A histidine set between a lysine and an arginine marked one edge of the binding site on aspartate 1-decarboxylase from Verrucomicrobiales. The rest of the site ran across strands and loops that offered more arginines, small hydrophobic side chains and exposed backbone. The starting design was a helical minibinder of 64 residues. Nothing here rests on measurement: the structures and the outcomes were all computed.

Target sequence: MLRQYLKSKIHRAVITQADIEYEGSIELPGNLMDEVDLVEGEKVLVASVTSGNRLETYAQRGADGTDFIINGGAAHRIKKGERVTIMAWGLSEGPVVARRIVMNEKNEVVARSGPENPRERVPYGESQ

Starting binder sequence: MIELTPEEKRSFQSFLNYYRESKKEAGGKLSPEQMAEMLESFDSLFEPYGKVQEMKELFLKAIQ

This is the structural model for those sequences.
């Protein structure tokens, strides 16, 4: 049986730009997408730890760096300066160990958990 | 001491380093608000591991 499991999480990223005039998405640094195994077009849940607002959208690959940009109607709900958690689920027949990062206020990665190789899925509890 | 996989040990050490650097930047002591954010971030990184409570107890002992 396929079940949805959390596979990717970016915790407490600061939204650096919110732009109502563009088509809805969240644009985030491509290097960070690679760290958590998130690809262009994947469905994500964005939850604000600042306001408590939540929304579903898709990931758009942005330039490497520190810019997290909310586009479209989502910019009415989550604004520049809010801290957010960005999460994605994948389908699996068994539990997976998600790749997670924690961001500081400068959008630098300060802590990590999960497998190191973003292209290699490591079943939970297995040792390599 | 609980048994941690190599990945769990690496991830735990990553979080200890985050605490240590945050403490240095704050002048040697985290405010209650900074500590609350730290512990919330701990839960965010480790909650699905099934050992999160034991790992959190190890963390709290390590920083005392």
């Amino acid at each position: 049986m396929l079940r949805q499991y959390l596979k990717s999480k970016i915790h407490r990223a600061v939204i650096t730009q919110a732009d109502i005039e563009y088509e809805g998405s969240i644009e985030l640094p491509g290097n960070l997408m690679d760290e958590v195994d998130l690809v262009e077009g994947e469905k994500v849940l964005v939850a604000s730890v600042t306001s408590g607002n939540r929304l579903e959208t898709y990931a758009q690959r942005g330039a490497d760096g520190t810019d997290f940009i909310i586009n479209g109607g989502a910019a009415h709900r989550i604004k520049k300066g809010e801290r957010v958690t960005i999460m994605a689920w994948g389908l699996s027949e068994g539990p997976v160990v998600a790749r997670r990062i924690v961001m500081n206020e400068k959008n630098e990665v300060v802590a990590r958990s999960g497998p190191e190789n973003p292209r290699e899925r490591v079943p939970y509890g297995e040792s390599q | 001491m609980i048994e941690l996989t190599p990945e769990e040990k690496r991830s735990f050490q990553s979080f200890l380093n985050y605490y240590r650097e945050s403490k240095k930047e704050a002048g040697g002591k985290l405010s209650p608000e900074q500590m609350a954010e730290m512990l919330e971030s701990f839960d965010s990184l480790f909650e699905p591991y099934g050992k999160v409570q034991e790992m959190k107890e190890l963390f709290l002992k390590a920083i005392q």

In the starting model, the binder's first helix followed the target from Val110 to Gly114. Its second helix reached from the basic patch of target Lys9, His11 and Arg12 across to Arg100 and Val102, and the loop after that helix lay against target Val97, Arg100 and Gly114. Each mutant carried one replacement in the current lead, meaning the best design up to that point.

The first mutant carried S41I, with which the binder was predicted to bind the target less avidly. Ser41, in the binder's second helix, had rested against target Val102, whereas the isoleucine mutant could not be placed on the target with confidence. A hydrophobic side chain might seem a natural partner for valine, but the space probably could not take a larger, branched one. The starting design remained the current lead.

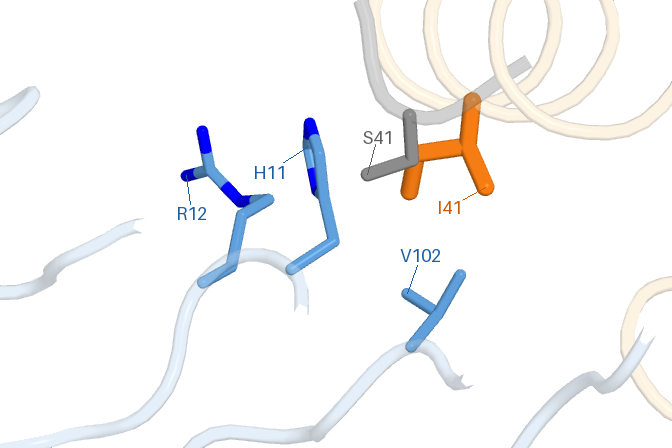
S41I with target His11, Arg12 and Val102, showing the old side chain in gray, the new one in orange and the target's residues in blue. Here and below, any dashes link polar atoms that lie close in one sampled model; the description keeps to bonds found in a majority of the models.

Predicted affinity after S44Y stood below that of the current lead. Ser44, a turn further along the second helix, had lain against target His11 and hydrogen-bonded to both it and Lys9. With tyrosine, no reliable bound arrangement emerged. Tyrosine keeps a hydroxyl but holds it much farther from the backbone, which probably ruled out these close polar contacts. Ser44 was kept.

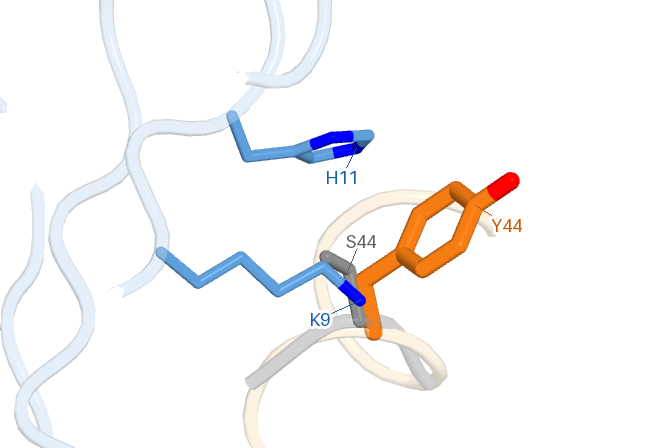
S44Y with target Lys9 and His11.

The computed effect of P48G on binding was strongly favorable. Pro48, in the loop after the binder's second helix, had leaned on target Arg100. Glycine only grazed that residue, but the neighboring binder Glu47 gained a salt bridge to target Lys9. Removing the proline ring may have freed the loop to bring an acid to the basic patch, a gain that apparently outweighed the lost packing. This mutant became the current lead.

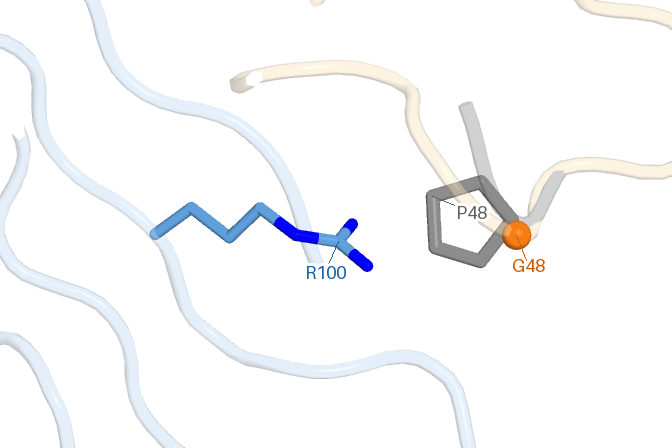
P48G with target Arg100.

With the current lead as the baseline, F46V lowered the modelled affinity. Phe46, at the end of the second helix, had pressed against target Ser113; valine found no lasting contact, and the binder shifted on the target. Binder Ser11 left target Ser113 and Gly114 to bond with the Arg112 backbone, which binder Ser14 released. New contacts from binder Phe15 to target Ala111 and from binder Glu47 to target Arg100 did not compensate. Phe46, whose ring seemed to help seat the binder, was retained.

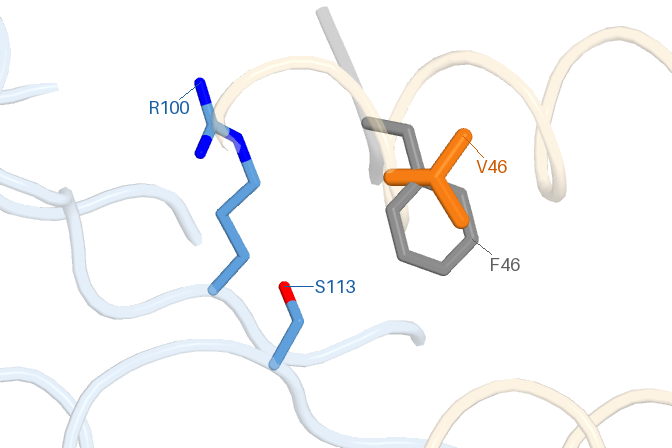
F46V with target Arg100 and Ser113.

With Y49F, the binder was expected to bind far less avidly. Tyr49, in the binder's loop, had touched target Val97 and hydrogen-bonded to the backbone of Gly114, while phenylalanine settled against target Ser113. Binder Phe46 lost its own contact with Ser113, and the hydrogen bonds from binder Ser11 to target Gly114 and from the binder's Leu45 backbone to target Arg100 also disappeared. Since only a hydroxyl had been removed, that group probably anchored the loop and its surroundings. The replacement was dropped.

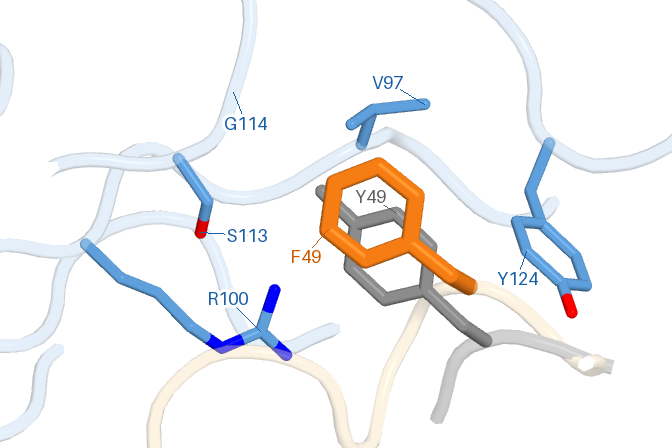
Y49F with target Val97, Arg100, Ser113, Gly114 and Tyr124.

After F15E, computed affinity stood far below that of the current lead. Phe15, in the first helix, had only brushed target Ala111, yet the glutamate mutant had no dependable placement on the target. So slight a contact did not explain the loss. The ring may have supported the binder's own fold, or a charge may have been costly beside a nonpolar surface. The current lead was unchanged.

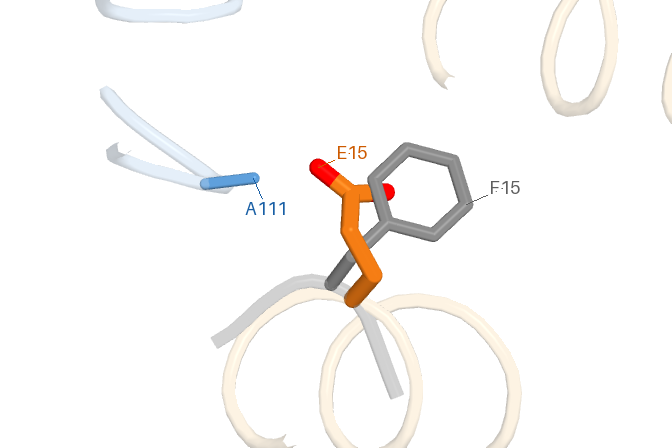
F15E with target Ala111, the mutant laid onto the earlier design's pose.

The predicted effect of F15Y was strongly detrimental. Tyrosine made fuller contact with target Ala111 than phenylalanine had, but binder Tyr18 lost its hold there. Binder Ser11 also switched its hydrogen bond from the backbone of target Gly114 to that of Arg112, and binder Ser14 lost its bond to Arg112. Together with F15E, this suggested that position 15 tolerated added polarity poorly, even with the ring preserved. Phe15 stayed.

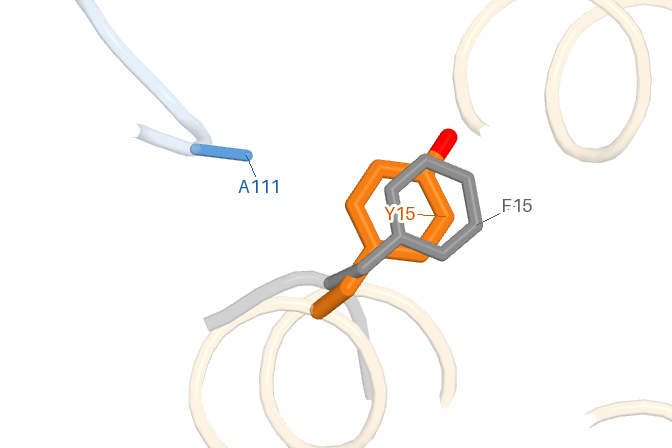
F15Y with target Ala111.

Relative to the current lead, E37D lowered the predicted affinity. Glu37, in the second helix, had both lain along target Arg12 and formed a salt bridge with it. Aspartate kept the salt bridge but lost the packing. The charge was the same, so glutamate's extra methylene probably supplied useful reach and surface against the long arginine side chain. Glu37 was kept.

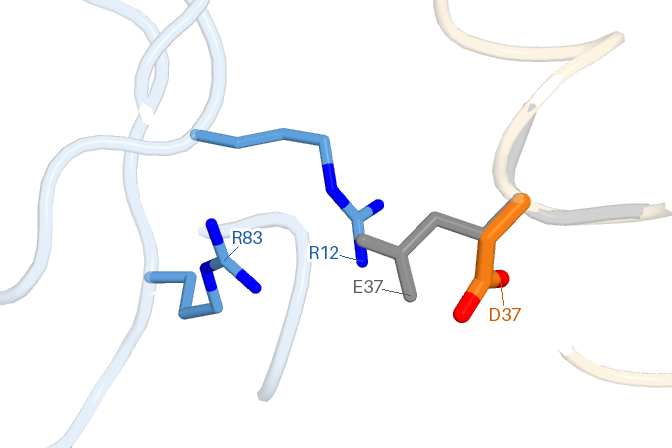
E37D with target Arg12 and Arg83.

With S14M, the binder was modelled as binding less avidly. Ser14, in the first helix, had hydrogen-bonded to the backbone of target Arg112. Methionine instead spread over target Val110, Ala111 and Arg112, while binder Tyr18 lost contact with Ala111. The hydrogen bonds from binder Ser11 and Leu45 to target Gly114 and Arg100, respectively, were lost too. Broader nonpolar contact appeared to be a poor exchange for these interactions, and the mutant was set aside.

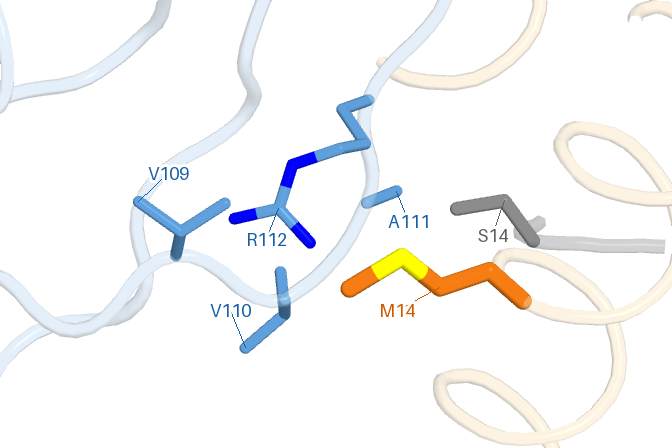
S14M with target Val109, Val110, Ala111 and Arg112.

Expected affinity after S41W stood far below that of the current lead. Where the binder's serine had fitted against target Val102, tryptophan left no trustworthy model of the complex. Isoleucine had hurt here and the much bulkier indole hurt more, consistent with the second helix passing too close to the target to admit a large side chain. Ser41 stayed.

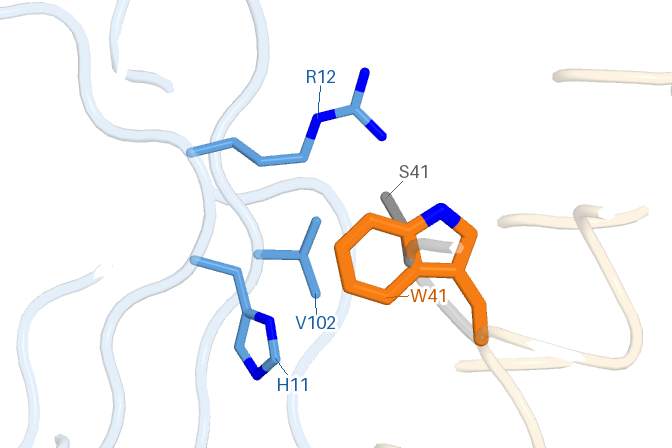
S41W with target His11, Arg12 and Val102.

The modelled effect of G50A on binding was favorable. Gly50, in the binder's loop, had made no persistent contact with the target, whereas alanine formed a hydrogen bond through its backbone to target Tyr124. A methyl group cannot make that bond itself, so it probably acted by narrowing the loop's range of conformations. This mutant, carrying both P48G and G50A, became the current lead.

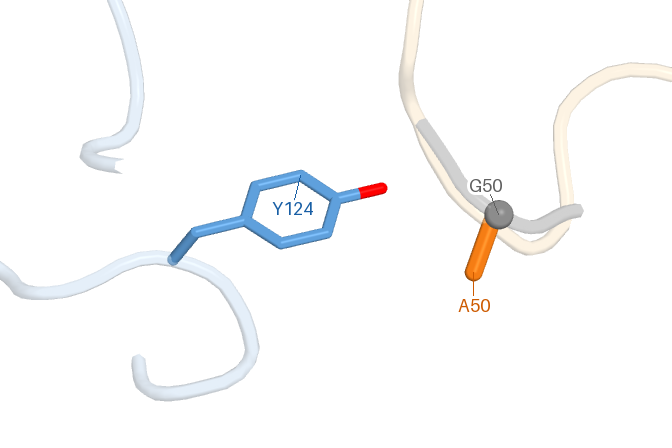
G50A with target Tyr124.

Against that new baseline, Y49R lowered the computed affinity. The binder's Tyr49 had bonded to the backbone of target Gly114, but arginine only skimmed target Val97, Ser113 and Gly114, and binder Leu45 lost its backbone bond to target Arg100. Arginine can donate hydrogen bonds, yet its flexible, positive side chain seemed ill suited to replace a rigidly held hydroxyl on this basic surface. Tyr49 was retained.

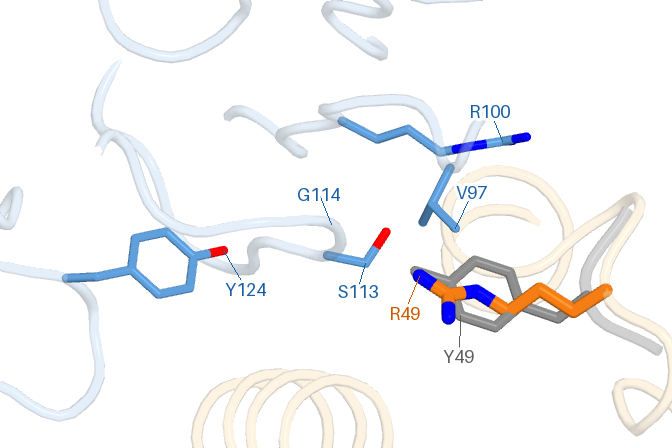
Y49R with target Val97, Arg100, Ser113, Gly114 and Tyr124.

With L45I, the binder was predicted to bind about as well as before. Leu45, in the second helix, sat at the center of the interface against target Arg100, Val102, Ala111, Arg112 and Ser113, with its backbone bonded to Arg100 and Ser113. Isoleucine kept those bonds and the packing, except at Ala111 and Arg112, while binder Phe15 took up contact with Ala111. An aliphatic side chain of the same size thus seemed acceptable, but it offered no clear gain and was not carried forward.

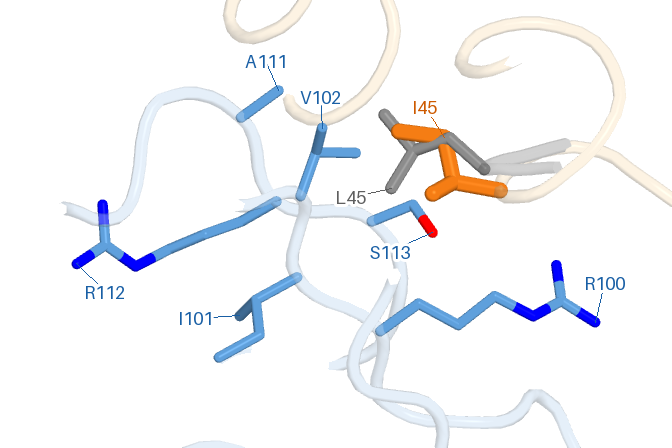
L45I with target Arg100, Ile101, Val102, Ala111, Arg112 and Ser113.

Modelled affinity after L45F stood far below that of the current lead. Phenylalanine touched the same target residues as leucine but lost the backbone hydrogen bond to Ser113. Binder Ser11 lost its bond to target Gly114, binder Glu37 lost its salt bridge to target Arg83, and binder Tyr18 traded target Ala111 for Val102. Added contacts from binder Glu7 to target Val97 and binder Tyr49 to target Arg100 did not make up for this. The ring was probably too large to fit without disturbing its neighbors, and Leu45 stayed.

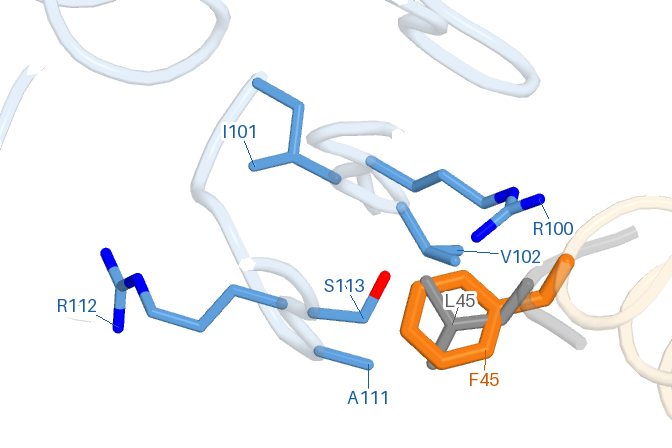
L45F with target Arg100, Ile101, Val102, Ala111, Arg112 and Ser113.

The expected effect of S14V on binding was detrimental. Valine gave up the serine's hydrogen bond to the backbone of target Arg112 and rested on target Ala111, as binder Phe15 now did too. Binder Tyr18 lost its contact there, and binder Ser11 lost its bond to target Gly114. A compact nonpolar residue had fared much like the longer methionine, pointing to the hydroxyl as the useful feature. Ser14 was kept.

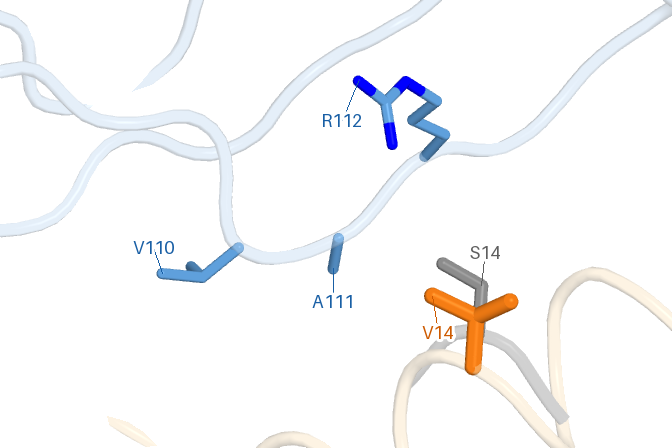
S14V with target Val110, Ala111 and Arg112.

Compared with the current lead, T5S kept predicted affinity at about baseline. Thr5, in the loop before the binder's first helix, had made only glancing contact with target Ser127, and serine made none that lasted. The lost methyl group apparently mattered little at this edge of the interface. The replacement was not adopted.

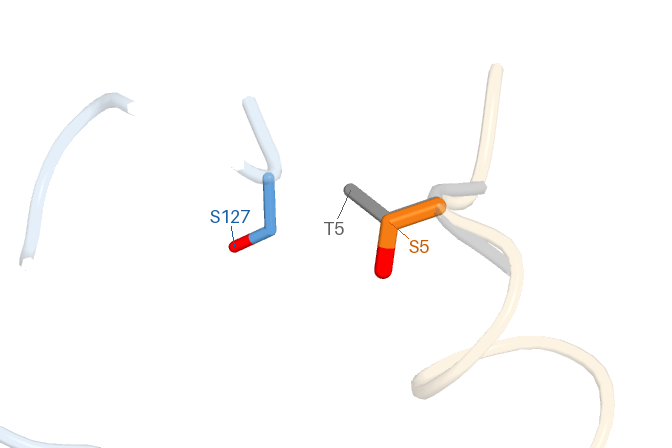
T5S with target Ser127.

The best design overall carried P48G and G50A. It was predicted to bind far better than the starting design, and its interface was modelled with confidence.

Final binder sequence: MIELTPEEKRSFQSFLNYYRESKKEAGGKLSPEQMAEMLESFDSLFEGYAKVQEMKELFLKAIQ

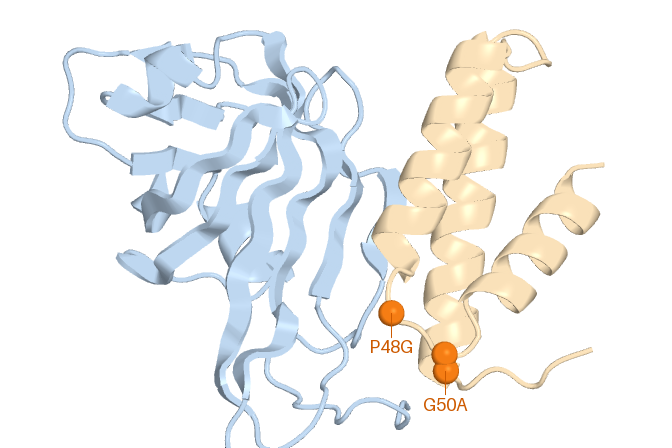
The whole final complex, with the target in pale blue, the binder in pale orange and the side chains that differ from the start as orange spheres.

The predictions favored a binder centered on a medium-sized aliphatic residue at position 45, leucine or isoleucine, with small serines at 41 and 44 where the second helix passed target Val102, Lys9 and His11. They favored hydroxyls directed at the target's backbone, from binder Ser14 to Arg112 and from binder Tyr49 to Gly114. The bond from binder Ser11 to Gly114 was never tested directly, but it vanished in several poorer mutants. Phenylalanine was preferred at binder positions 15 and 46.

Acidic side chains met the target's basic patch, with glutamate preferred to aspartate at binder position 37 opposite target Arg12; the unvaried binder Glu40 and Glu47 paired with target Arg12 and Lys9, respectively. The predicted gains came from glycine at 48 and alanine at 50, probably through the shape of the binder's loop. The changes to avoid, according to the models, were extra bulk at 41, 44 or 45, added polarity at 15, shorter side chains at 37 or 46, and loss of the hydroxyl at 14 or 49.